# Tuning a nanobody against a Fido domain protein

The starting design is a 114-residue nanobody (VHH) modelled against a Fido domain-containing protein from Bacillales, possibly just one domain of it.

Target: MYVALTREQIIGLHDELLNLYGGMPGEKEPGLIDSLVVKPFTTYFGEEQYPGLFLKAAVYLHGFAIAQYFNDGNKRTGVYCALVFLDLNGYELTASWEELYDVALMVANKQMGLDELAIWLESNSVERRENDNE

Starting nanobody: QVQLVESGGGLVQVGGSLRLSCVVSGSDGLPLIMGWYRQAPGKRREMVADILLEEFARYAGSVKGRFTISRDNAKKTSYLQMNNVKPEDTGVYYCRLLPVGTYWGQGTQVTVSS

This is the structural model for those sequences.
């Protein structure tokens, strides 16, 4: 079972990004992000619509890159959400933040779709291993 | 270059308290996640606690209610307050942070004696 991001965590990440990069605060419309909060774990007739860790991570990034939930910082919020989501679930992105942002731009320009993004995220992640005697 | 320096380890009696510190240097921004891991001899390194931003803390079941993680962003420091320590808490404690990847500090030894 994967650890989901909460509404409060997503808002906190967005606020931190505004502290670092500036921009207009707030949601574009009140409550708008609630749909993205639940989207990666949506089921329909008992079936997950976005199965697997990397597809769920892609939903966070793709959702923010395609839609305007906040007035500013949507792409960066999507990047931070994917990064944090993977980390909370034991995976670390090996790509630089700049590579992640470039991918977010490709998604925003519709040059990369959701499934392609999931494949990219998986290819650029490693499972965090505990150091152990071997 | 990002560096993590753990301190505050030492010998502590069962039931006692100890406070560990991790100082981050060389980082341009505020870490998103700061965490503590530990490794006992012959065992895997395991998560003890982490904290996202300043508010969203998580704890391993074995330490919940006894340990508290916190951070001071002005000092770029995280703290692990260890109360009511047990022999199974003995090990080397490591600091970790995100987004700067899988950087680990050198660790600080905690030894719980009866």
């Amino acid at each position: 079972m994967y650890v989901a991001l909460t509404r409060e965590q997503i808002i906190g990440l967005h606020d931190e990004l505004l502290n670092l990069y500036g921009g207009m605060p707030g949601e574009k419309e009140p409550g708008l992000i609630d749909s993205l909060v639940v989207k990666p774990f949506t089921t329909y007739f008992g079936e997950e619509q976005y199965p697997g860790l990397f597809l769920k991570a892609a939903v966070y990034l793709h959702g923010f890159a395609i839609a305007q939930y906040f007035n500013d910082g949507n792409k960066r919020t999507g990047v931070y959400c994917a990064l944090v989501f993977l980390d909370l679930n034991g995976y670390e992105l090996t790509a630089s933040w700049e590579e992640l942002y470039d991918v977010a731009l490709m998604v925003a320009n519709k040059q990369m779709g959701l499934d392609e993004l999931a494949i990219w995220l998986e290819s650029n992640s490693v499972e965090r291993r505990e150091n152990d005697n071997e | 270059q990002v560096q993590l320096v753990e301190s505050g380890g030492g010998l502590v009696q069962v039931g006692g308290s100890l406070r560990l510190s991790c100082v981050v240097s060389g980082s341009d921004g505020l870490p998103l996640i700061m965490g503590w891991y530990r490794q006992a001899p012959g065992k895997r390194r395991e998560m003890v606690a982490d904290i996202l931003l300043e508010e969203f803390a998580r704890y391993a079941g074995s330490v919940k209610g006894r340990f508290t993680i916190s951070r001071d962003n002005a000092k770029k420091t995280s703290y692990l307050q260890m109360n009511n320590v047990k022999p199974e808490d003995t090990g080397v404690y490591y600091c970790r942070l995100l987004p700067v990847g899988t950087y680990w500090g050198q660790g600080t030894q905690v030894t719980v004696s009866s």

Structures and outcomes here are all computed, with each change judged from a predicted interface and nothing measured. Numbering runs sequentially along each chain, without an antibody scheme.

The nanobody lies across a largely helical surface. Its CDR2 residues Leu52, Leu53 and Phe56 cover the target helix running through Glu8 to Glu16. In CDR1, Leu30 touches target Glu16, while Leu32 and Ile33 join Leu98 of CDR3 along the target's Tyr80 to Asp87 stretch. Binder Arg58 hydrogen bonds to the backbone of target Leu88, and binder Arg96 forms salt bridges with target Asp87 and Glu92.

Each candidate is built on the best design so far, the incumbent, and compared with it.

## 1. Position 52

With phenylalanine in place of Leu52 in CDR2, predicted affinity falls. The ring keeps leucine's contacts with target Gln9 and Val84 and reaches target Leu13, but binder Leu53 loses Leu13 in exchange. Although binder Ile33 picks up target Leu88, the extra bulk seems to crowd a neighbour. The starting design remains the incumbent.

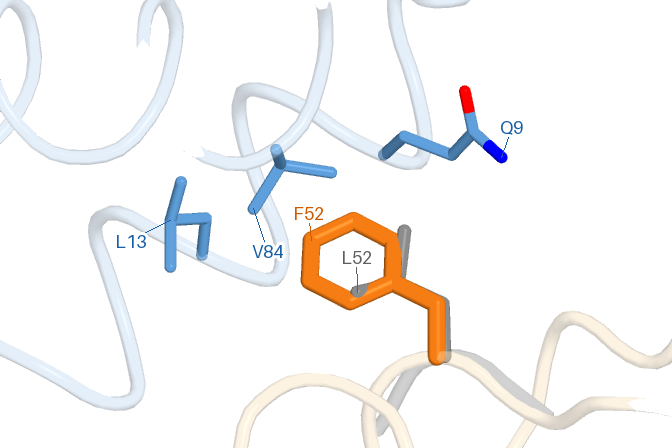
Phenylalanine (new side chain, orange) in place of Leu52 (old, gray), with target Gln9, Leu13 and Val84 in blue. Only one of the repeated predictions is pictured each time, with dashes for its possible hydrogen bonds; some don't hold up in repeat predictions, and the text doesn't count them.

## 2. Position 58

Phenylalanine in place of Arg58, also in CDR2, makes predicted affinity fall sharply. Arginine lies against target Leu88 and hydrogen bonds to its backbone, a bond that a phenyl ring cannot donate. That may be the cause, though the modelled complex is too uncertain to inspect. Arg58 stays.

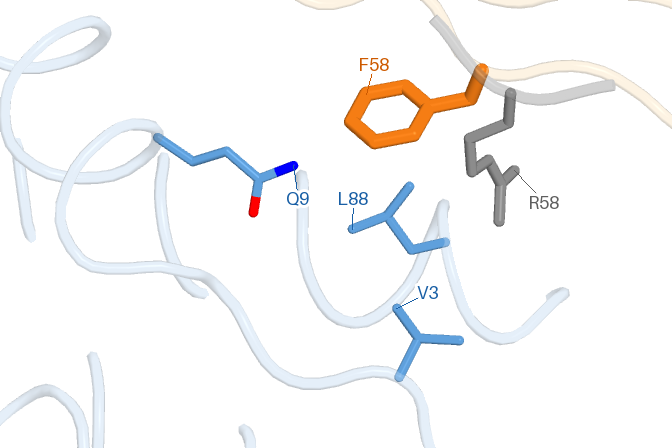
Phenylalanine in place of Arg58, with target Val3, Gln9 and Leu88.

## 3. Position 99

With valine in place of Pro99 in CDR3, predicted affinity rises. Both residues only graze target Leu83. The gains appear in CDR1, where Leu30 now meets target Leu20 and Tyr80, and Leu32 meets target Leu83. Removing proline's backbone constraint may let the loops settle better. This candidate becomes the incumbent.

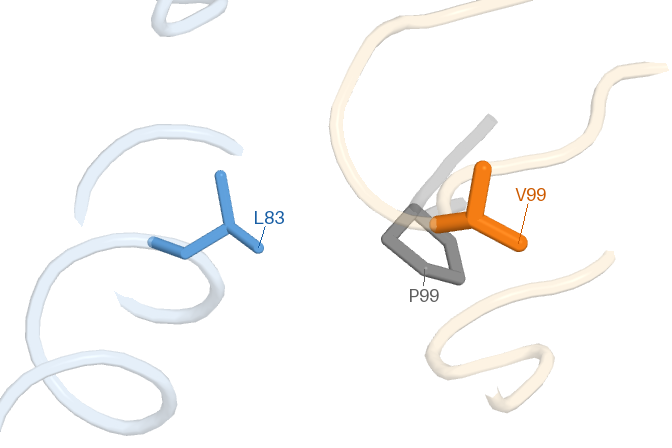
Valine in place of Pro99, beside target Leu83.

## 4. Positions 57 and 102

This candidate has proline in place of Ala57 in CDR2 and serine in place of Thr102 in CDR3, and its predicted affinity rises. Position 57 has no lasting target contact before or after. Serine, a methyl group smaller than threonine, keeps both the hydrogen bond and the packing with target Glu92, while framework Tyr37 gains contact with target Arg128. Neither replacement can be credited separately, and both pass into the new incumbent.

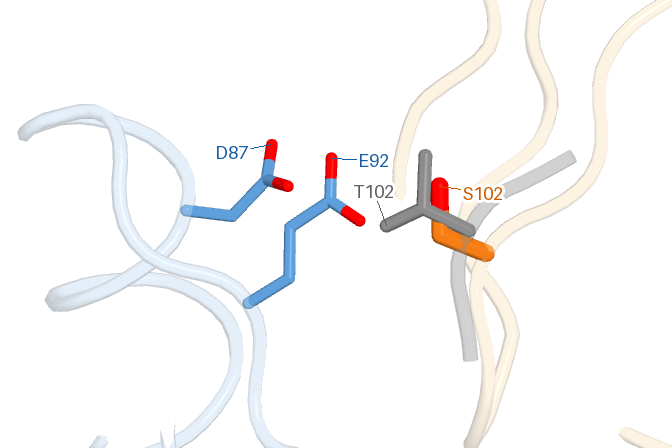
Serine in place of Thr102, with target Asp87 and Glu92.

## 5. Position 98

Predicted affinity falls steeply with phenylalanine in place of Leu98 in CDR3. Leucine rests on target Leu83 and Asp87, and the ring adds Val84. Elsewhere, binder Arg96 gains target Arg128, but binder Leu30 loses target Tyr80 and framework Arg44 loses target Glu130. The ring may be too bulky to sit here without disturbing the wider fit. The incumbent stands.

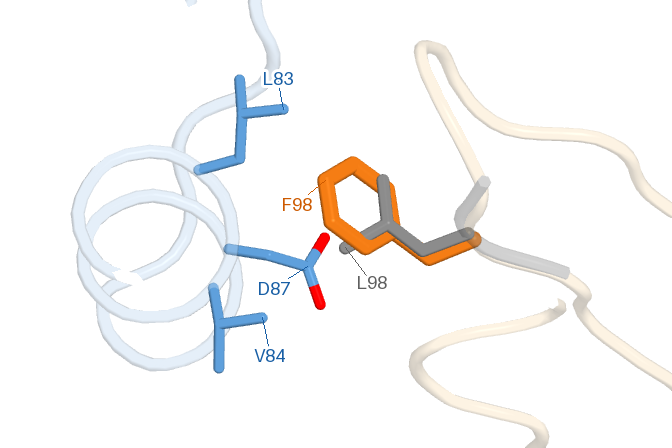
Phenylalanine in place of Leu98, with target Leu83, Val84 and Asp87.

## 6. Position 58

Histidine in place of Arg58 brings a large fall in predicted affinity. The hydrogen bond and packing with target Leu88 disappear, leaving histidine with no stable partner. The nanobody shifts, and its Arg44 leaves target Glu130. Histidine can donate a hydrogen bond but probably lacks the reach for this one, so arginine is kept.

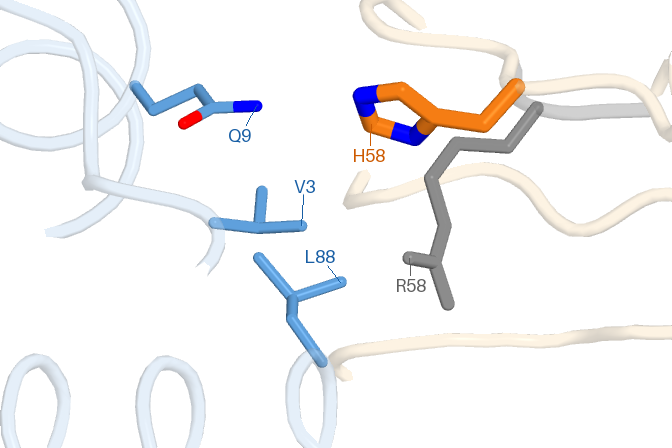
Histidine in place of Arg58, with target Val3, Gln9 and Leu88.

## 7. Position 98

With isoleucine in place of Leu98, predicted affinity falls a long way. Isoleucine keeps target Asp87 but loses Leu83, and framework Tyr37 and Arg44 lose contacts too. Like charges also draw together: binder Asp50 with target Asp87, and binder Arg58 with target Arg128. Since the two side chains are isomers, shape is the likely problem, with branching next to the backbone fitting poorly. The replacement is dropped.

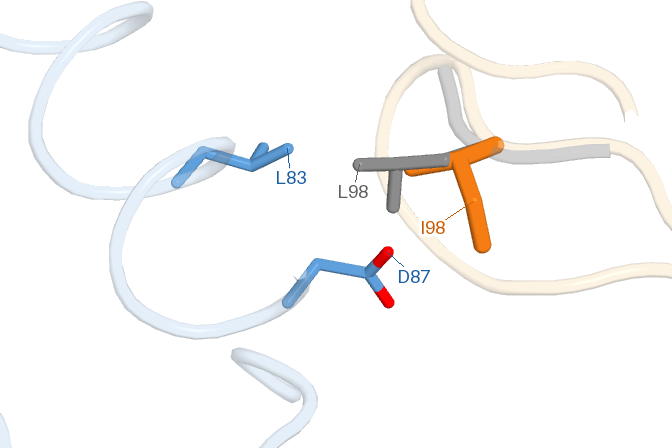
Isoleucine in place of Leu98, with target Leu83 and Asp87.

## 8. Position 33

Lysine in place of Ile33 in CDR1 sends predicted affinity far down. Isoleucine sits against target Asp87 and Leu88. Lysine makes a salt bridge with Asp87, but gives up Leu88 and brings its positive charge near target Arg128. The binder moves, making new backbone hydrogen bonds while its Tyr37 loses Arg128 and its Glu54 approaches target Glu16. The salt bridge apparently cannot pay for the lost packing and the repulsion, and Ile33 stays.

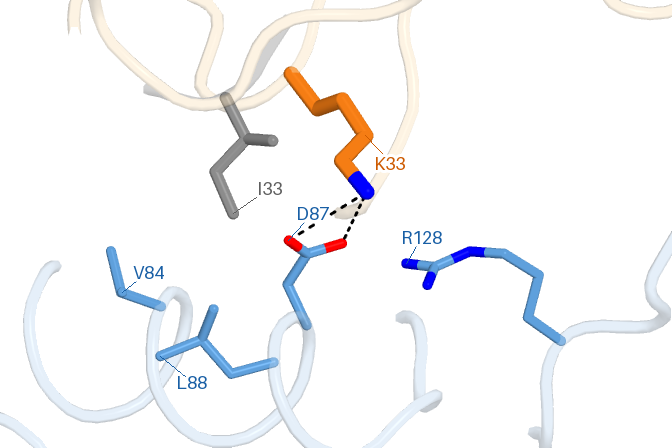
Lysine in place of Ile33, with target Val84, Asp87, Leu88 and Arg128.

## 9. Position 58

For leucine in place of Arg58, the fall in predicted affinity is large. Leucine holds no consistent target contact, even with hydrophobic Leu88, and binder Arg96 loses its salt bridge to target Glu92. Together with phenylalanine and histidine, this suggests the position needs both arginine's length and its hydrogen-bonding tip. The incumbent is unchanged.

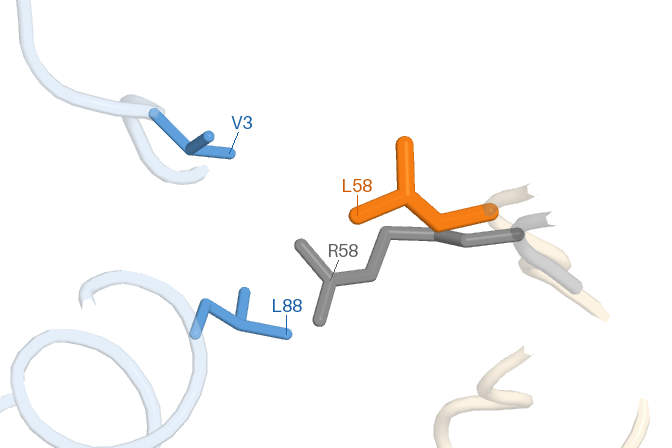
Leucine in place of Arg58, with target Val3 and Leu88.

## 10. Positions 33 and 56

Histidine in place of Ile33, combined with threonine in place of Phe56, makes predicted affinity fall heavily. The original side chains cover target Asp87 and Leu88 from CDR1 and target Glu8 and Gln9 from CDR2. Both replacements are more polar, and threonine is much smaller than phenylalanine. No reliable binding arrangement emerges, and the blame cannot be divided. Neither is kept.

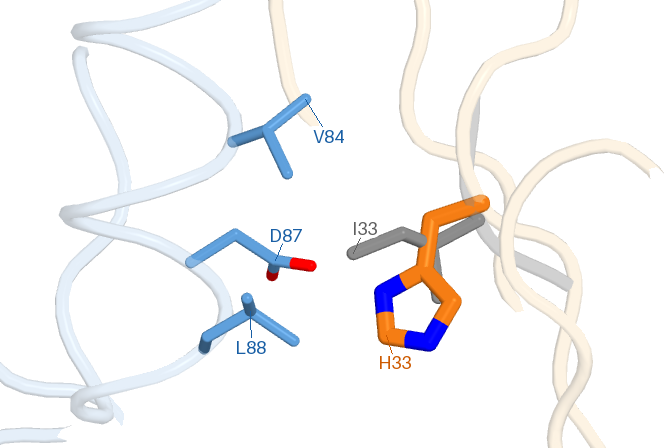
Histidine in place of Ile33, with target Val84, Asp87 and Leu88.

## 11. Position 33

Predicted affinity falls sharply with tyrosine in place of Ile33. The placement of the nanobody becomes uncertain, so the new contacts cannot be read. Taken with lysine, the result suggests that the space by target Asp87 and Leu88 suits a compact nonpolar side chain better than a long or bulky one. The incumbent holds.

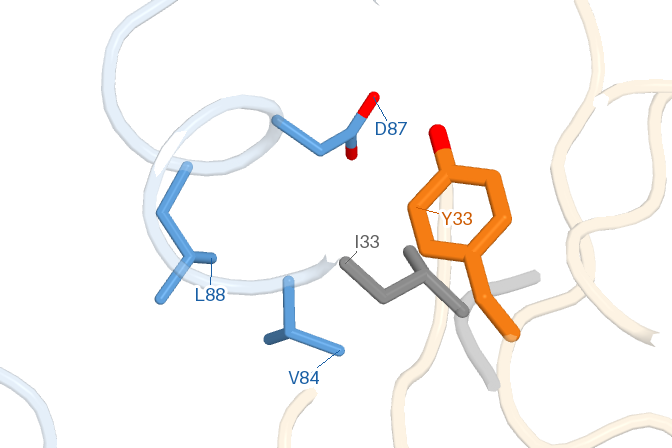
Tyrosine in place of Ile33, with target Val84, Asp87 and Leu88.

## 12. Position 98

With glycine in place of Leu98, predicted affinity rises. Leucine's packing on target Leu83 and Asp87 dwindles to a faint touch on Asp87. Neighbouring Val99 now settles onto Leu83, and binder Arg96 meets target Arg128, although CDR1 gives up contacts with target Leu20, Tyr80 and Val84.

Glycine's small size and flexibility plausibly let CDR3 seat itself with Val99 doing the packing, which would also fit the poor results for phenylalanine and isoleucine. This candidate takes over as the incumbent.

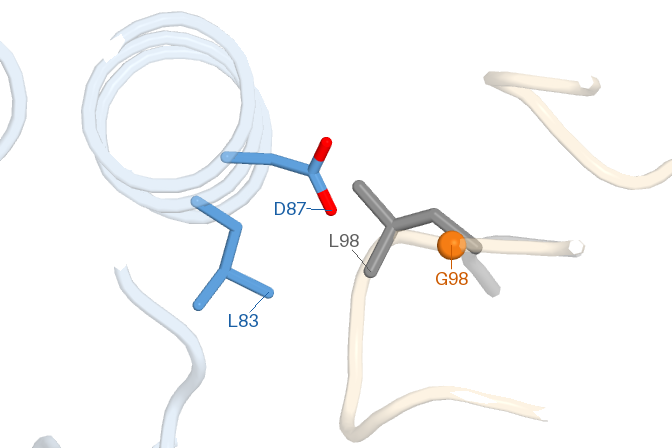
Glycine in place of Leu98, with target Leu83 and Asp87.

## 13. Position 53

Proline in place of Leu53 in CDR2 causes a steep fall in predicted affinity. Leucine lies over target Gly12, Leu13 and Glu16, where the glycine leaves room on the helix surface. Proline has less reach and could distort the loop, but there is no dependable model of the complex to tell these explanations apart. Leu53 stays.

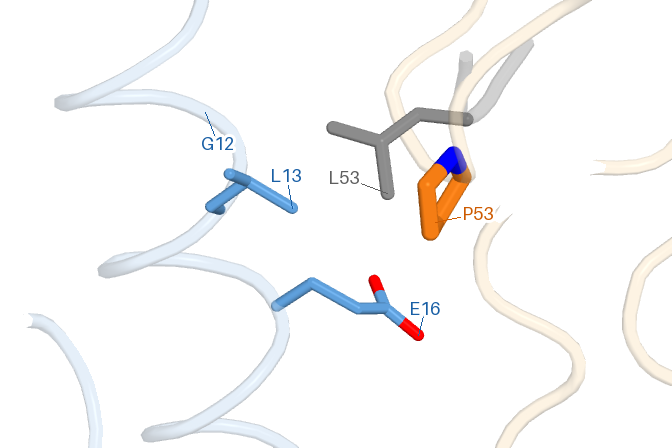
Proline in place of Leu53, with target Gly12, Leu13 and Glu16.

## 14. Position 99

With phenylalanine in place of Val99, predicted affinity falls. In the incumbent, valine nestles against target Leu83, Val84 and Asp87. The ring leaves that patch for target Trp97, suggesting it is too large for valine's spot. Despite new contacts for binder Leu32 and Arg44, framework Tyr37 loses its hydrogen bond to target Arg128, and framework Trp104 loses its packing there. Valine is retained.

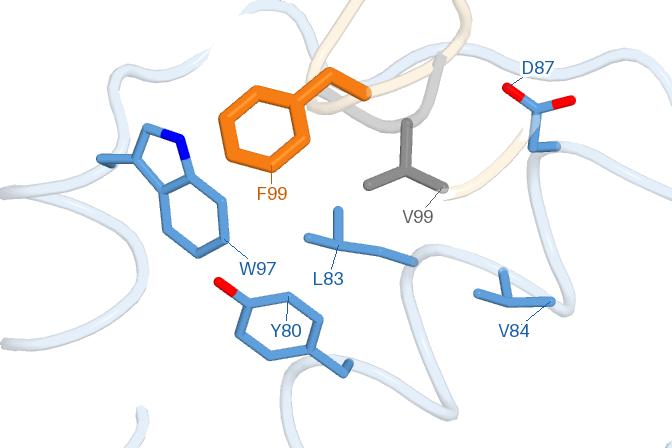
Phenylalanine in place of Val99, with target Tyr80, Leu83, Val84, Asp87 and Trp97.

## 15. Position 56

Predicted affinity falls with tyrosine in place of Phe56. The ring still rests on target Glu8 and Gln9, and its hydroxyl adds a hydrogen bond to the Glu8 backbone. Binder Arg44 also gains a salt bridge with target Glu130. These contacts do not explain the decline, though stripping water from the hydroxyl could carry a cost. The incumbent keeps Phe56.

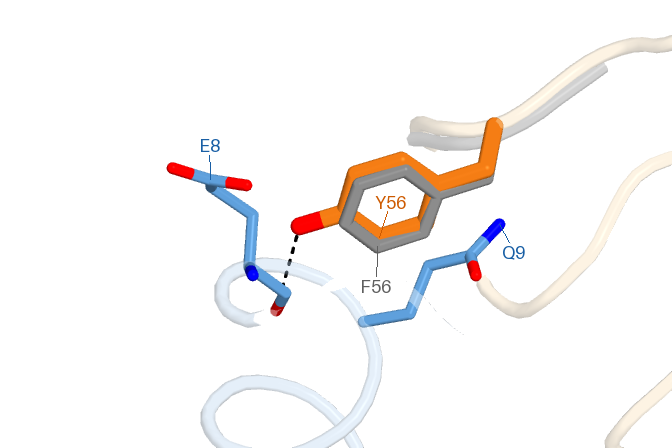
Tyrosine in place of Phe56, with target Glu8 and Gln9.

## 16. Positions 30 and 52

With threonine in place of Leu30 and aspartate in place of Leu52, predicted affinity falls greatly. The leucines touch target Glu16 from CDR1 and target Gln9 and Val84 from CDR2, whereas the candidate finds no convincing fit. A charge beside nonpolar Val84 is a reasonable suspect, but the pair does not isolate it. Both replacements are discarded.

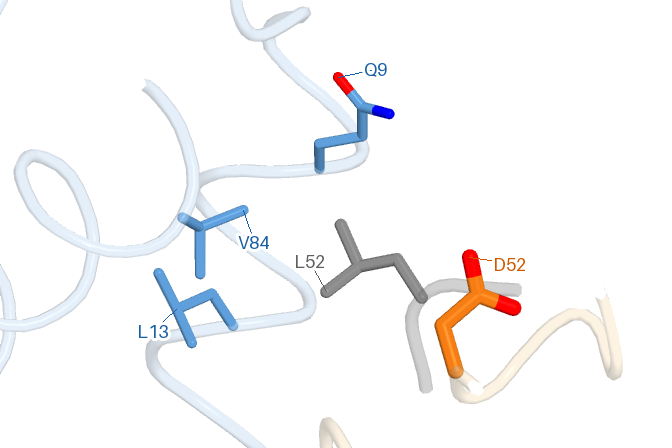
Aspartate in place of Leu52, with target Gln9, Leu13 and Val84.

## 17. Position 30

Isoleucine in place of Leu30 leaves predicted affinity about level. Contact with target Glu16 thins to a graze, while binder Arg44, Arg45 and Val100 gain contacts with target Glu130, Asn131 and Tyr80, respectively. These changes may offset each other, or the Glu16 contact may matter little. With no clear gain, the incumbent stays.

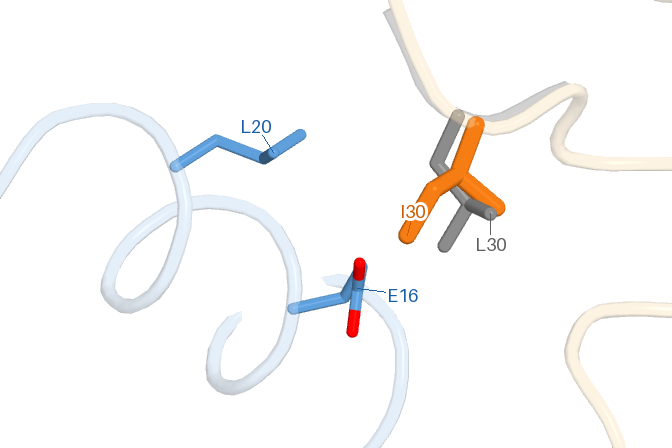
Isoleucine in place of Leu30, with target Glu16 and Leu20.

## 18. Position 96

With lysine in place of Arg96 in CDR3, predicted affinity falls sharply. Lysine keeps the salt bridges to target Asp87 and Glu92 and still lies against the like-charged target Arg128, and binder Ile33 even gains target Val84. The contacts therefore leave the loss unexplained. Arginine's broad, flat guanidinium group may span the acids better than lysine's amine. Arg96 is kept.

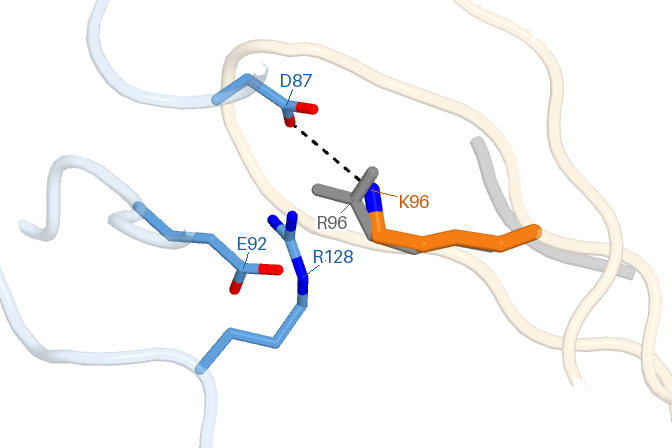
Lysine in place of Arg96, with target Asp87, Glu92 and Arg128.

## The resulting design and what the target wants

The best design overall is candidate 12, carrying Pro57, Gly98, Val99 and Ser102. Its predicted affinity is far above that of the start, and its interface is modelled with confidence.

Final nanobody: QVQLVESGGGLVQVGGSLRLSCVVSGSDGLPLIMGWYRQAPGKRREMVADILLEEFPRYAGSVKGRFTISRDNAKKTSYLQMNNVKPEDTGVYYCRLGVVGSYWGQGTQVTVSS

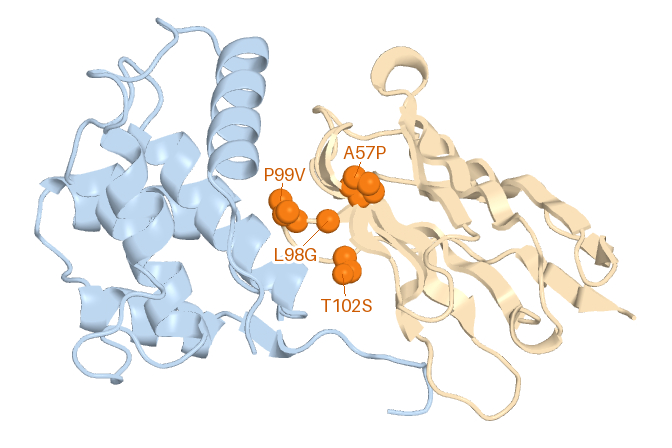
The whole final complex, with the target pale blue, the binder pale orange and side chains that differ from the start as orange spheres.

The predictions favor arginine at both of the binder's polar anchors: Arg58 to reach the backbone of target Leu88, and Arg96 to bridge target Asp87 and Glu92. Around them, they favor closely fitted nonpolar side chains, with Ile33 on target Asp87 and Leu88, Leu52 on Gln9 and Val84, Leu53 over Gly12, Leu13 and Glu16, and Phe56 on Glu8 and Gln9. Binder position 30 accepts leucine or isoleucine.

In CDR3, the favored pairing is glycine at 98 with valine at 99, which covers target Leu83, Val84 and Asp87. Ser102 hydrogen bonds to target Glu92, though its benefit cannot be separated from that of Pro57. The framework also takes part, with Tyr37 and Trp104 meeting target Arg128 and Arg45 meeting target Glu130.

The predictions argue against aromatic rings at binder positions 33, 52, 58, 98 and 99, isoleucine at 98, proline at 53, and treating lysine as equivalent to arginine at 96. They also warn against adding a salt bridge or hydrogen bond for its own sake: lysine at 33 and tyrosine at 56 each make one, and both lower predicted affinity.